Side-chain replacements in an antibody Fv against a fungal acylphosphatase

The target was an acylphosphatase from the Pezizomycotina fungi, a member of a family of small enzymes that hydrolyze acyl phosphates. The site comprised two loops and the adjoining helices and strands. All structures and binding changes here came from computation, and none was measured in the lab.

Target sequence: MSNLKRIAFTVHGTVQGVGFRAFVQRKASHYGITGYVKNTSDGKVAGEAQGDPDSLKKLTADLNSGPRSAHVVKVETKELQPKEGERSFEA

Starting Fv: VH: EVKLVESGGGLVAPGGSLKLSCAASGFTFSDSEMSWVRQTPEKRLEWVAYITSDGDNTYYPDTVKGRFTISRDNAKNTLYLQMSSLKSEDTAIYYCIRIDDDSAYWGQGTTLTVSS VL: DVLMTQTPLSLPVSLGDQASISCRSSQTFLNSDGKNYVEWYLQKPGQSPKLLIYRTSNRVSGVPDRFSGSGSGTDFTLKISRVEAEDLGVYYCFQIYEMRYTFGGGTKLEIK

Predicted starting complex, target first:
Amino acid sequence: MSNLKRIAFTVHGTVQGVGFRAFVQRKASHYGITGYVKNTSDGKVAGEAQGDPDSLKKLTADLNSGPRSAHVVKVETKELQPKEGERSFEA
Amino acid sequence: EVKLVESGGGLVAPGGSLKLSCAASGFTFSDSEMSWVRQTPEKRLEWVAYITSDGDNTYYPDTVKGRFTISRDNAKNTLYLQMSSLKSEDTAIYYCIRIDDDSAYWGQGTTLTVSS
Amino acid sequence: DVLMTQTPLSLPVSLGDQASISCRSSQTFLNSDGKNYVEWYLQKPGQSPKLLIYRTSNRVSGVPDRFSGSGSGTDFTLKISRVEAEDLGVYYCFQIYEMRYTFGGGTKLEIK
């Protein structure tokens, strides 16, 4: 009866050098979501997010809009198995 | 409290050069993307440069590309704008800007006048 | 190049009136959420510009609720429901796209 869901996400577009990781960390922390976000070597932003389904829906909407300097073309997500004991969202 | 204080403006002849500085405090400068925007005597606002938080990437409009260089010193919490080959059209108040996700912070500006 | 066209250039009002300022972009820049975003700044005399509205309709903390932004596509509007003396100055619409900043030409809100 776990209410936790975990997703992997990949954000495509002009998304590095625009404050994206800090933006995601702040939104995730606000929603009580745990996980991480990183820049990839091929110019994307990727990570994993875990929380209740309604909070993940809010974070996904924020990933699609992005911070003000970004241009988000596409967000891909994949469901993952939840992890135990994760307490923070790392950037 | 976020503070951005520009300096280095002045009167320069056409073809001349000048370097502006912006002293930053009240936030983690090395985590922030920074920009320069200028305001012409006609009150138009024009973007002139953008730099990533680590300083590795810079962006310019065509109007200043090749003449202006944005740079930063994260150890000194200072943003710079090196301007060369100055034209009368570059006369403006130059603002240092930090854009946050839900707000924006502008300095008080420093004035460049390019005149014969 | 994106052009941001504001109308009117000057907007004389009486205190307590509603004011409406328009901004049109020459093209759209849609994010994957399908939205094009515009921002609004106010520059009071002798001051730097101050952000009022971001992402078309979101008020910055501390901005009174008499300010509202709306619009979609290429057409955007800032409304002030009851103009106060502190609202006077020049309003700029503004768009960020891939680290590029584009400002409208400005609208001066002034007393009749």
């Amino acid at each position: 009866m776990s209410n936790l869901k975990r997703i992997a996400f990949t954000v495509h577009g002009t998304v590095q050098g625009v404050g994206f990781r800090a933006f995601v960390q702040r939104k995730a922390s606000h929603y009580g979501i745990t996980g991480y976000v990183k820049n990839t070597s091929d110019g994307k932003v990727a990570g994993e997010a875990q929380g209740d389904p309604d909070s993940l829906k809010k974070l996904t909407a924020d990933l699609n809009s992005g911070p003000r300097s970004a241009h988000v073309v596409k967000v891909e997500t994949k469901e993952l198995q939840p992890k135990e004991g994760e307490r923070s969202f790392e950037a | 409290e976020v503070k951005l204080v520009e300096s280095g403006g002045g009167l320069v002849a056409p073809g001349g050069s000048l370097k502006l500085s912006c002293a930053a405090s009240g936030f983690t400068f090395s985590d922030s993307e920074m920009s320069w925007v200028r305001q012409t005597p006609e009150k138009r606002l024009e973007w002139v440069a953008y730099i990533t938080s680590d300083g590795d990437n810079t962006y310019y409009p065509d109007t200043v590309k090749g003449r202006f260089t944005i740079s930063r010193d994260n150890a000194k919490n200072t943003l710079y704008l090196q301007m060369s080959s100055l034209k009368s059209e570059d006369t403006a108040i130059y603002y240092c800007i930090r854009i946050d996700d839900d707000s924006a912070y502008w300095g008080q500006g420093t004035t460049l006048t390019v005149s014969s | 190049d994106v052009l941001m066209t504001q109308t009117p250039l000057s907007l004389p009002v009486s205190l307590g009136d509603q004011a409406s300022i328009s901004c049109r972009s020459s093209q759209t820049f849609l994010n994957s959420d399908g939205k094009n975003y515009v921002e609004w700044y106010l520059q009071k005399p002798g001051q730097s510009p101050k952000l009022l509205i971001y992402r078309t309709s979101n008020r910055v903390s501390g901005v009174p609720d008499r300010f509202s932004g709306s619009g979609s596509g290429t057409d955007f509007t800032l409304k002030i429901s009851r103009v106060e003396a502190e609202d006077l100055g020049v309003y700029y619409c503004f768009q960020i796209y891939e680290m590029r900043y584009t400002f409208g030409g400005g609208t001066k809100l002034e007393i009749k």

Binder residues are marked HC (heavy chain) or LC (light chain), and unmarked residues are the target's. Numbering is sequential along each chain.

1. Against the starting Fv, HC Ile99 to Glu was predicted to bind better. This CDR-H3 isoleucine had rested against Arg68, whereas glutamate formed a salt bridge with it. LC Tyr41 also gained a hydrogen bond to the arginine, although those from the HC Asp100 and HC Ser103 backbones were lost. Charge pairing probably drove the gain, and the variant became the current lead.

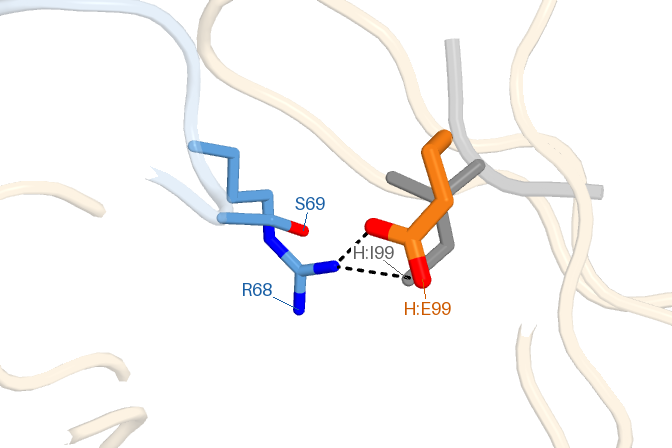
HC Ile99 to Glu beside Arg68 and Ser69, with the old side chain gray, the new one orange and target residues blue. In every panel, a dashed line is a polar contact in that particular model; the description keeps to bonds found in a majority of the models.

2. LC Asp33 to Asn rendered the binder neither more nor less potent in the model. The CDR-L1 aspartate had lain against Asn64, while asparagine only grazed Asn64 and Ser65. The negative charge seemed dispensable here, and the current lead was kept.

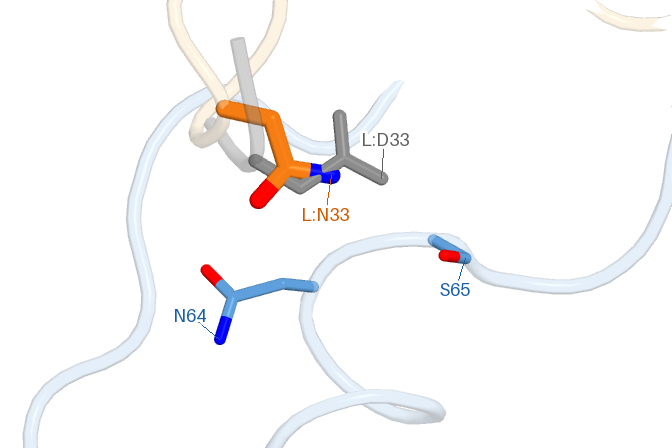
LC Asp33 to Asn beside Asn64 and Ser65.

3. With HC Thr52 to Ala in the binder, predicted affinity fell. Threonine in CDR-H2 had fitted against Gly17, which alanine scarcely reached, and HC Tyr59 lost its hydrogen bond to that glycine's backbone. Since glycine offers no side chain, the binder probably had to supply the bulk.

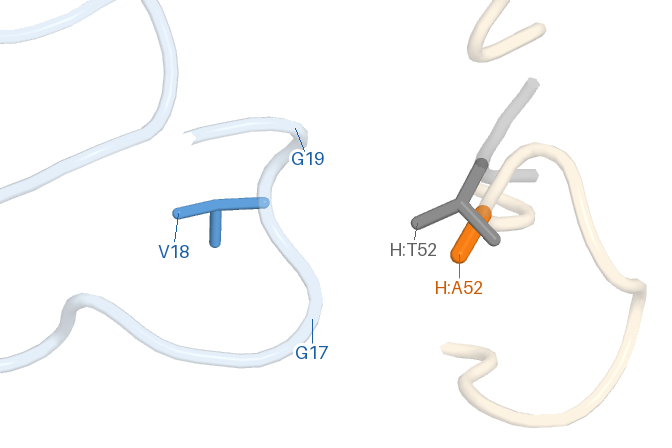
HC Thr52 to Ala beside Gly17, Val18 and Gly19.

4. For modelled binding, HC Asp31 to Thr together with HC Tyr59 to Met was harmful. The CDR-H1 threonine made a backbone hydrogen bond to Arg26, which aspartate had only brushed. Methionine, however, gave up the tyrosine's bond to the Gly17 backbone and found no stable partner. That was a plausible cost, though neither replacement was tested alone.

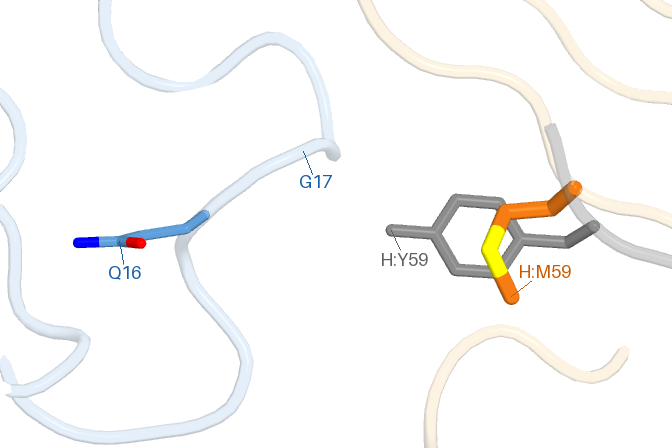
HC Tyr59 to Met beside Gln16 and Gly17.

5. Binding under HC Tyr50 to Gln was predicted to be severely impaired. The CDR-H2 ring had leaned on Ser69, and glutamine hydrogen-bonded to it instead. Meanwhile LC Tyr41 lost its bond to Arg68, and LC Arg55 its bond to the Gly66 backbone. The ring may have helped seat this whole loop.

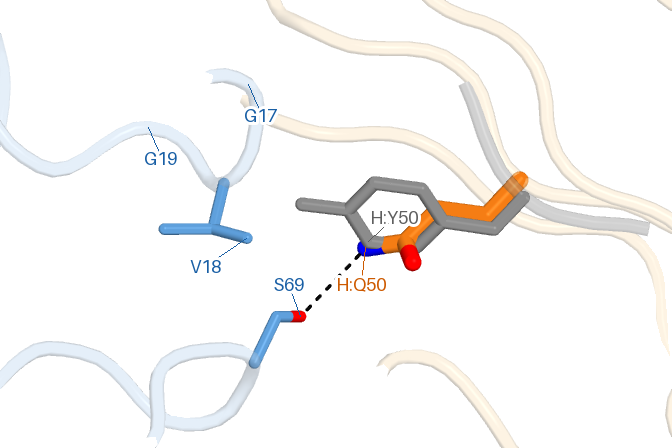
HC Tyr50 to Gln beside Gly17, Val18, Gly19 and Ser69.

6. Compared with the current lead, LC Tyr37 to Trp was computed to bind better. Tyrosine in CDR-L1 had covered Ser65, but the larger indole extended over Pro67 and Arg68 as well. Proline and arginine both sit well against aromatic faces, which probably explained the gain. LC Phe29 also met His71, and this variant became the current lead.

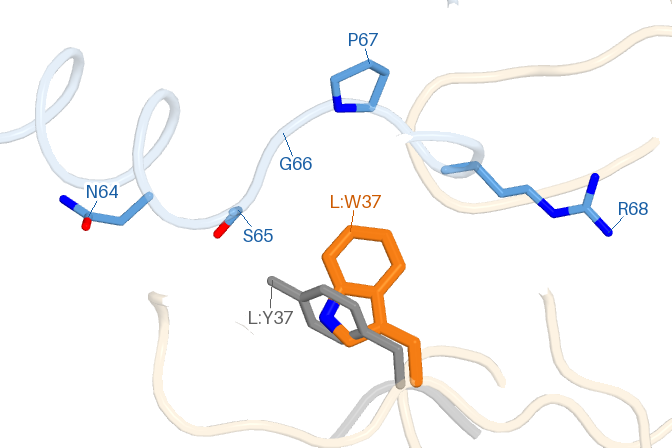
LC Tyr37 to Trp beside the stretch from Asn64 to Arg68.

7. LC Phe94 to Glu rendered the binder less potent by prediction. The CDR-L3 ring against Arg68 gave way to a salt bridge, and LC Phe29 left His71. With HC Glu99 and LC Glu39 already paired to the arginine, another carboxylate may have crowded like charges while sacrificing useful packing.

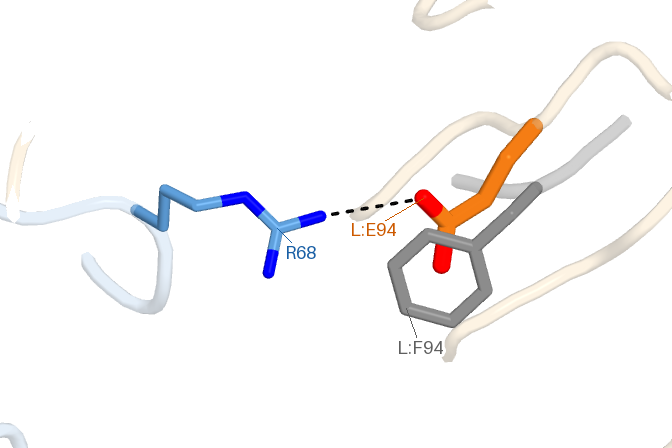
LC Phe94 to Glu beside Arg68.

8. When HC Tyr50 to Gln was put into the current lead, now carrying LC Trp37, predicted affinity fell sharply. Tyrosine had both contacted Ser69 and hydrogen-bonded to the Val18 backbone, and the variant could not be placed reliably on the target. Glutamine was presumably too small and flexible to link the loops in the same way.

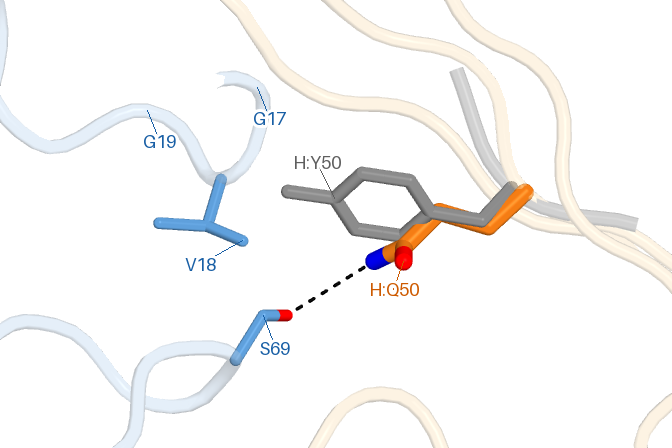
HC Tyr50 to Gln beside Gly17, Val18, Gly19 and Ser69.

9. For predicted binding, HC Tyr59 to Trp together with LC Glu98 to His was beneficial. Tryptophan kept the hydrogen bond to the Gly17 backbone and shifted its packing to hydrophobic Val18, which HC Tyr50 now also contacted. In CDR-L3, glutamate had hardly reached Thr14, whereas histidine nestled against and hydrogen-bonded to Thr14 and His71. Either ring could have been responsible, and both were carried into the current lead.

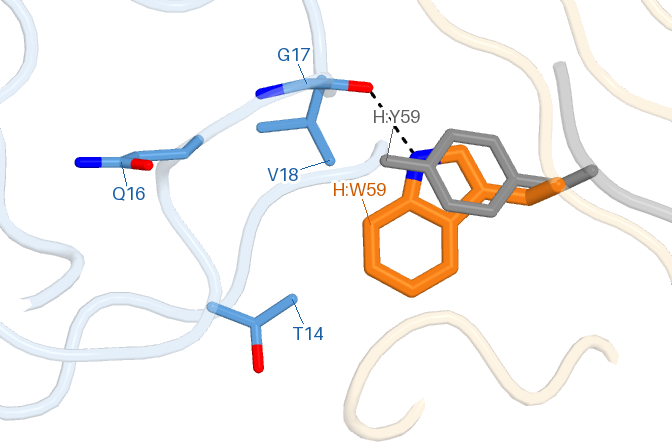
HC Tyr59 to Trp beside Thr14, Gln16, Gly17 and Val18.

10. Modelled binding under LC Phe94 to Leu was impaired. Leucine made only glancing contact with Arg68, and LC Phe29 again left His71. Taken with the glutamate result, this suggested that the arginine favored a flat aromatic face here over either charge or plain hydrophobicity.

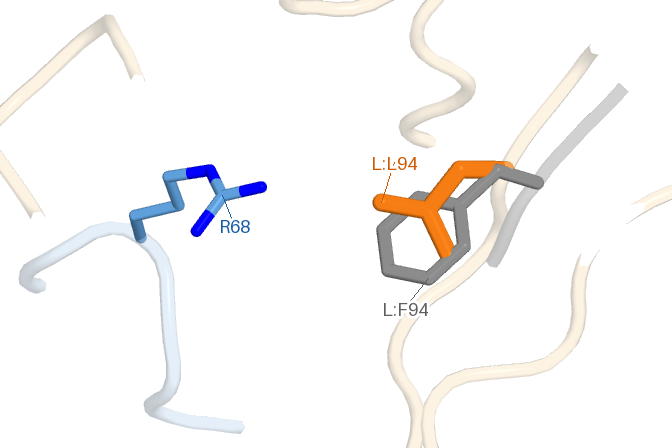
LC Phe94 to Leu beside Arg68.

11. Relative to the current lead, HC Asn57 to Arg was predicted to bind far worse. Both CDR-H2 side chains lay against Gly17, so local contacts did not explain the drop. Farther away, CDR-L1 rearranged around Asn64, where LC Asn31 and LC Asp33 lost backbone hydrogen bonds and LC Ser32 gained one.

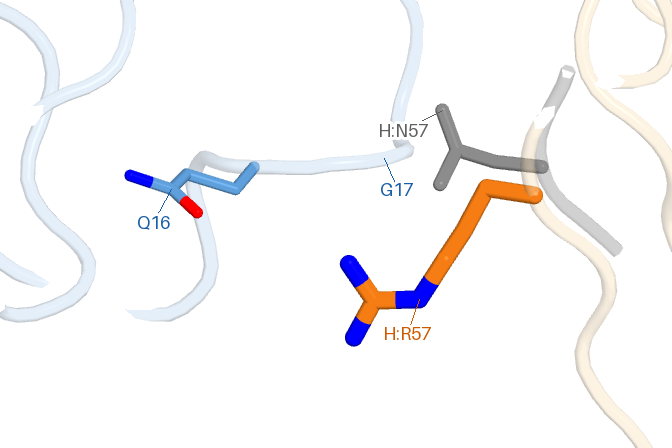
HC Asn57 to Arg beside Gln16 and Gly17.

12. HC Thr52 to Ser with LC Asp33 to Gly rendered the binder far less potent in the model, and no dependable complex emerged. Threonine had contacted Gly17 and Val18, while aspartate had packed against and hydrogen-bonded to Asn64 and Ser65. Losing the methyl group may have loosened one patch and glycine's flexibility the other, but their shares were unresolved.

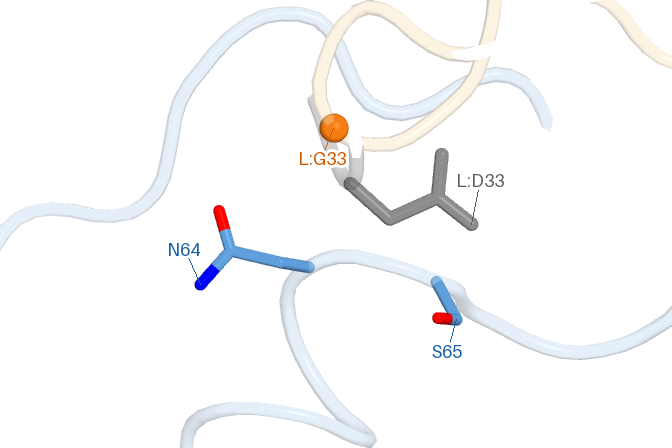
LC Asp33 to Gly beside Asn64 and Ser65.

13. With HC Trp59 to Tyr and LC Met99 to Ala introduced, computed affinity fell. Tyrosine preserved the Gly17 hydrogen bond but withdrew from Val18. Alanine traded the CDR-L3 methionine's packing on Val18 and Ser69 for a backbone bond to Ser69. HC Tyr50 also stopped packing against Val18, so the pair probably left that valine poorly covered.

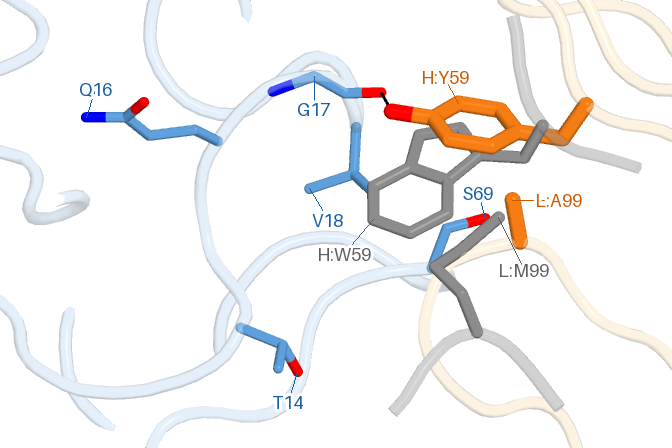
HC Trp59 to Tyr and LC Met99 to Ala beside Thr14, Gly17, Val18 and Ser69.

14. For predicted binding, HC Glu99 to Tyr with LC Ser32 to Tyr was very harmful. The HC tyrosine lay against Arg68 without a salt bridge, much as the original isoleucine had. The LC tyrosine kept the backbone pairing with Val72 but lost serine's hydrogen bond to Asn64. The missing charge pair was a likely contributor, though added bulk in CDR-L1 could also have mattered.

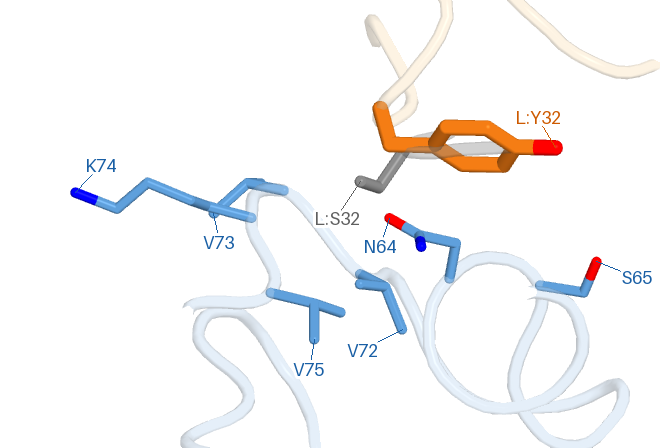
LC Ser32 to Tyr beside Asn64, Ser65 and the stretch from Val72 to Val75.

15. Binding under HC Glu33 to Phe with LC Asp33 to Lys was predicted to be greatly impaired, with the variant's placement left uncertain. The CDR-H1 glutamate had only skimmed Gly19, while the aspartate had fitted closely against Asn64 and Ser65. Either larger side chain may have lacked room, and lysine also reversed the charge.

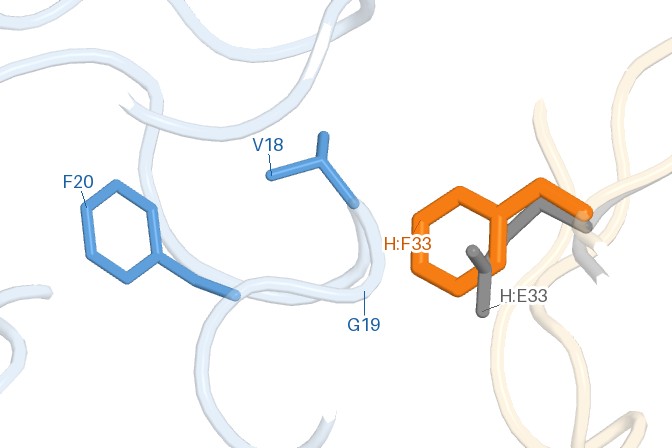
HC Glu33 to Phe beside Val18, Gly19 and Phe20, with the variant laid onto the earlier design's pose.

16. Set against the current lead, HC Thr52 to Ile with HC Trp59 to Tyr was computed to bind worse. Isoleucine contacted Gly17 and Gly19 rather than Gly17 and Val18, and tyrosine again moved off Val18, as did the HC Tyr50 ring. LC His98 also lost its bond to His71. As in variant 13, uncovering the valine was a plausible joint effect.

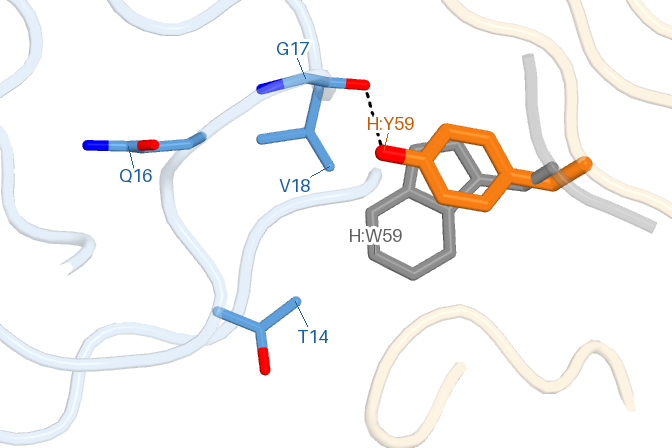
HC Trp59 to Tyr beside Thr14, Gln16, Gly17 and Val18.

17. HC Tyr50 to Arg with HC Ser103 to Thr rendered the binder much less potent by prediction, and gave no trustworthy binding mode. Tyrosine had engaged Val18 and Ser69, whereas the CDR-H3 serine had been at the fringe of Arg68. The glutamine results made loss of the ring the likelier cause, although this pair did not isolate it.

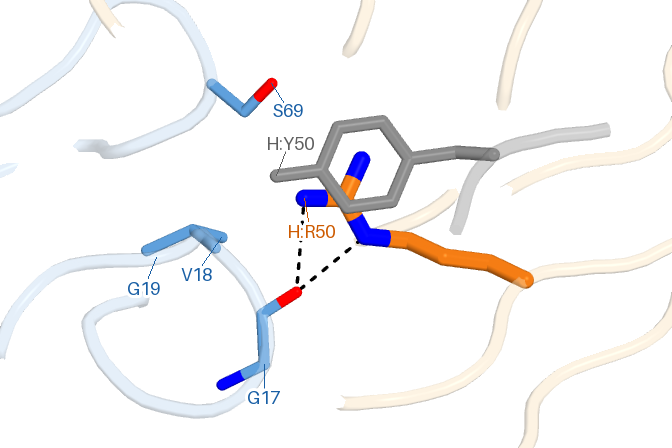
HC Tyr50 to Arg beside Gly17, Val18, Gly19 and Ser69.

18. When HC Asp101 to Tyr was put into the binder, predicted affinity fell. This CDR-H3 aspartate had formed salt bridges with Arg26 and Lys27, bonded backbone to backbone with Arg68, and touched Phe23. Tyrosine kept only the Phe23 contact, suggesting that charge mattered more than aromatic surface on this basic helix.

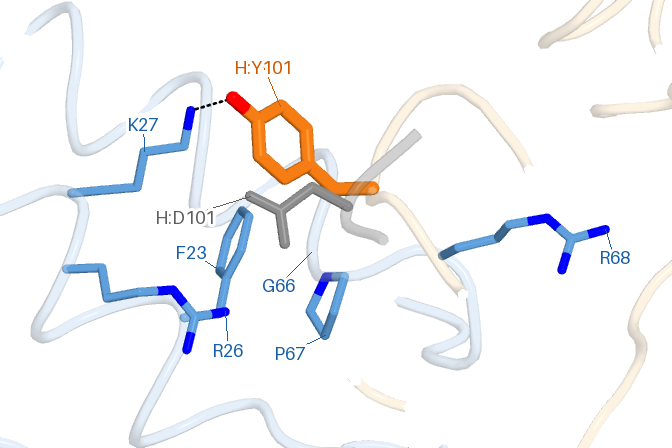
HC Asp101 to Tyr beside Phe23, Arg26, Lys27 and Arg68.

The best design overall was variant 9, carrying HC Tyr59 to Trp, HC Ile99 to Glu, LC Tyr37 to Trp and LC Glu98 to His. It was predicted to bind far better than the starting Fv, with a confidently modelled interface.

Final Fv: VH: EVKLVESGGGLVAPGGSLKLSCAASGFTFSDSEMSWVRQTPEKRLEWVAYITSDGDNTWYPDTVKGRFTISRDNAKNTLYLQMSSLKSEDTAIYYCIREDDDSAYWGQGTTLTVSS VL: DVLMTQTPLSLPVSLGDQASISCRSSQTFLNSDGKNWVEWYLQKPGQSPKLLIYRTSNRVSGVPDRFSGSGSGTDFTLKISRVEAEDLGVYYCFQIYHMRYTFGGGTKLEIK

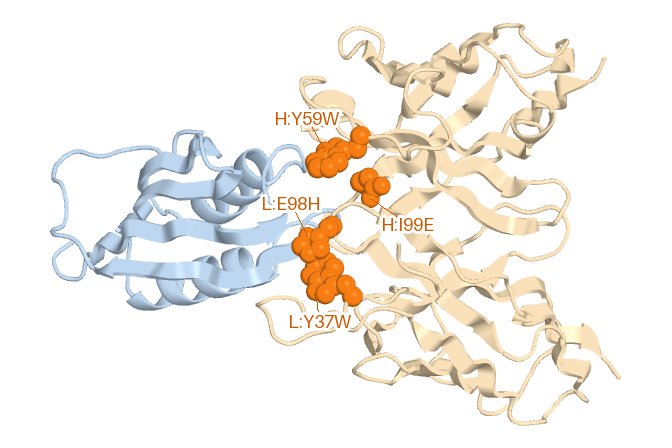
The whole final complex, with the target pale blue, the binder pale orange and side chains that differ from the start as orange spheres.

The predictions favored enclosing Arg68 with both acids and rings: HC Glu99 and LC Glu39 for salt bridges, LC Tyr41 for hydrogen bonding, and LC Trp37 and LC Phe94 for packing. They also favored an acid at HC position 101, facing Arg26 and Lys27.

At Gly17 and Val18, they preferred close packing from HC Thr52 and aromatics able to hydrogen-bond to the backbone, above all HC Tyr50. HC Trp59 there and LC His98 at Thr14 and His71 were supported as a pair. Small polar residues at LC positions 31 to 33 appeared to suit Asn64, Ser65 and Val72, with asparagine tolerated at 33.

The changes to avoid, by prediction, were removing the ring at HC 50 or LC 94, shrinking HC 52 to alanine, placing arginine at HC 57, and trading the acid at HC 101 for a ring. Less directly, the paired replacements argued against uncovering Val18 or giving up HC Glu99.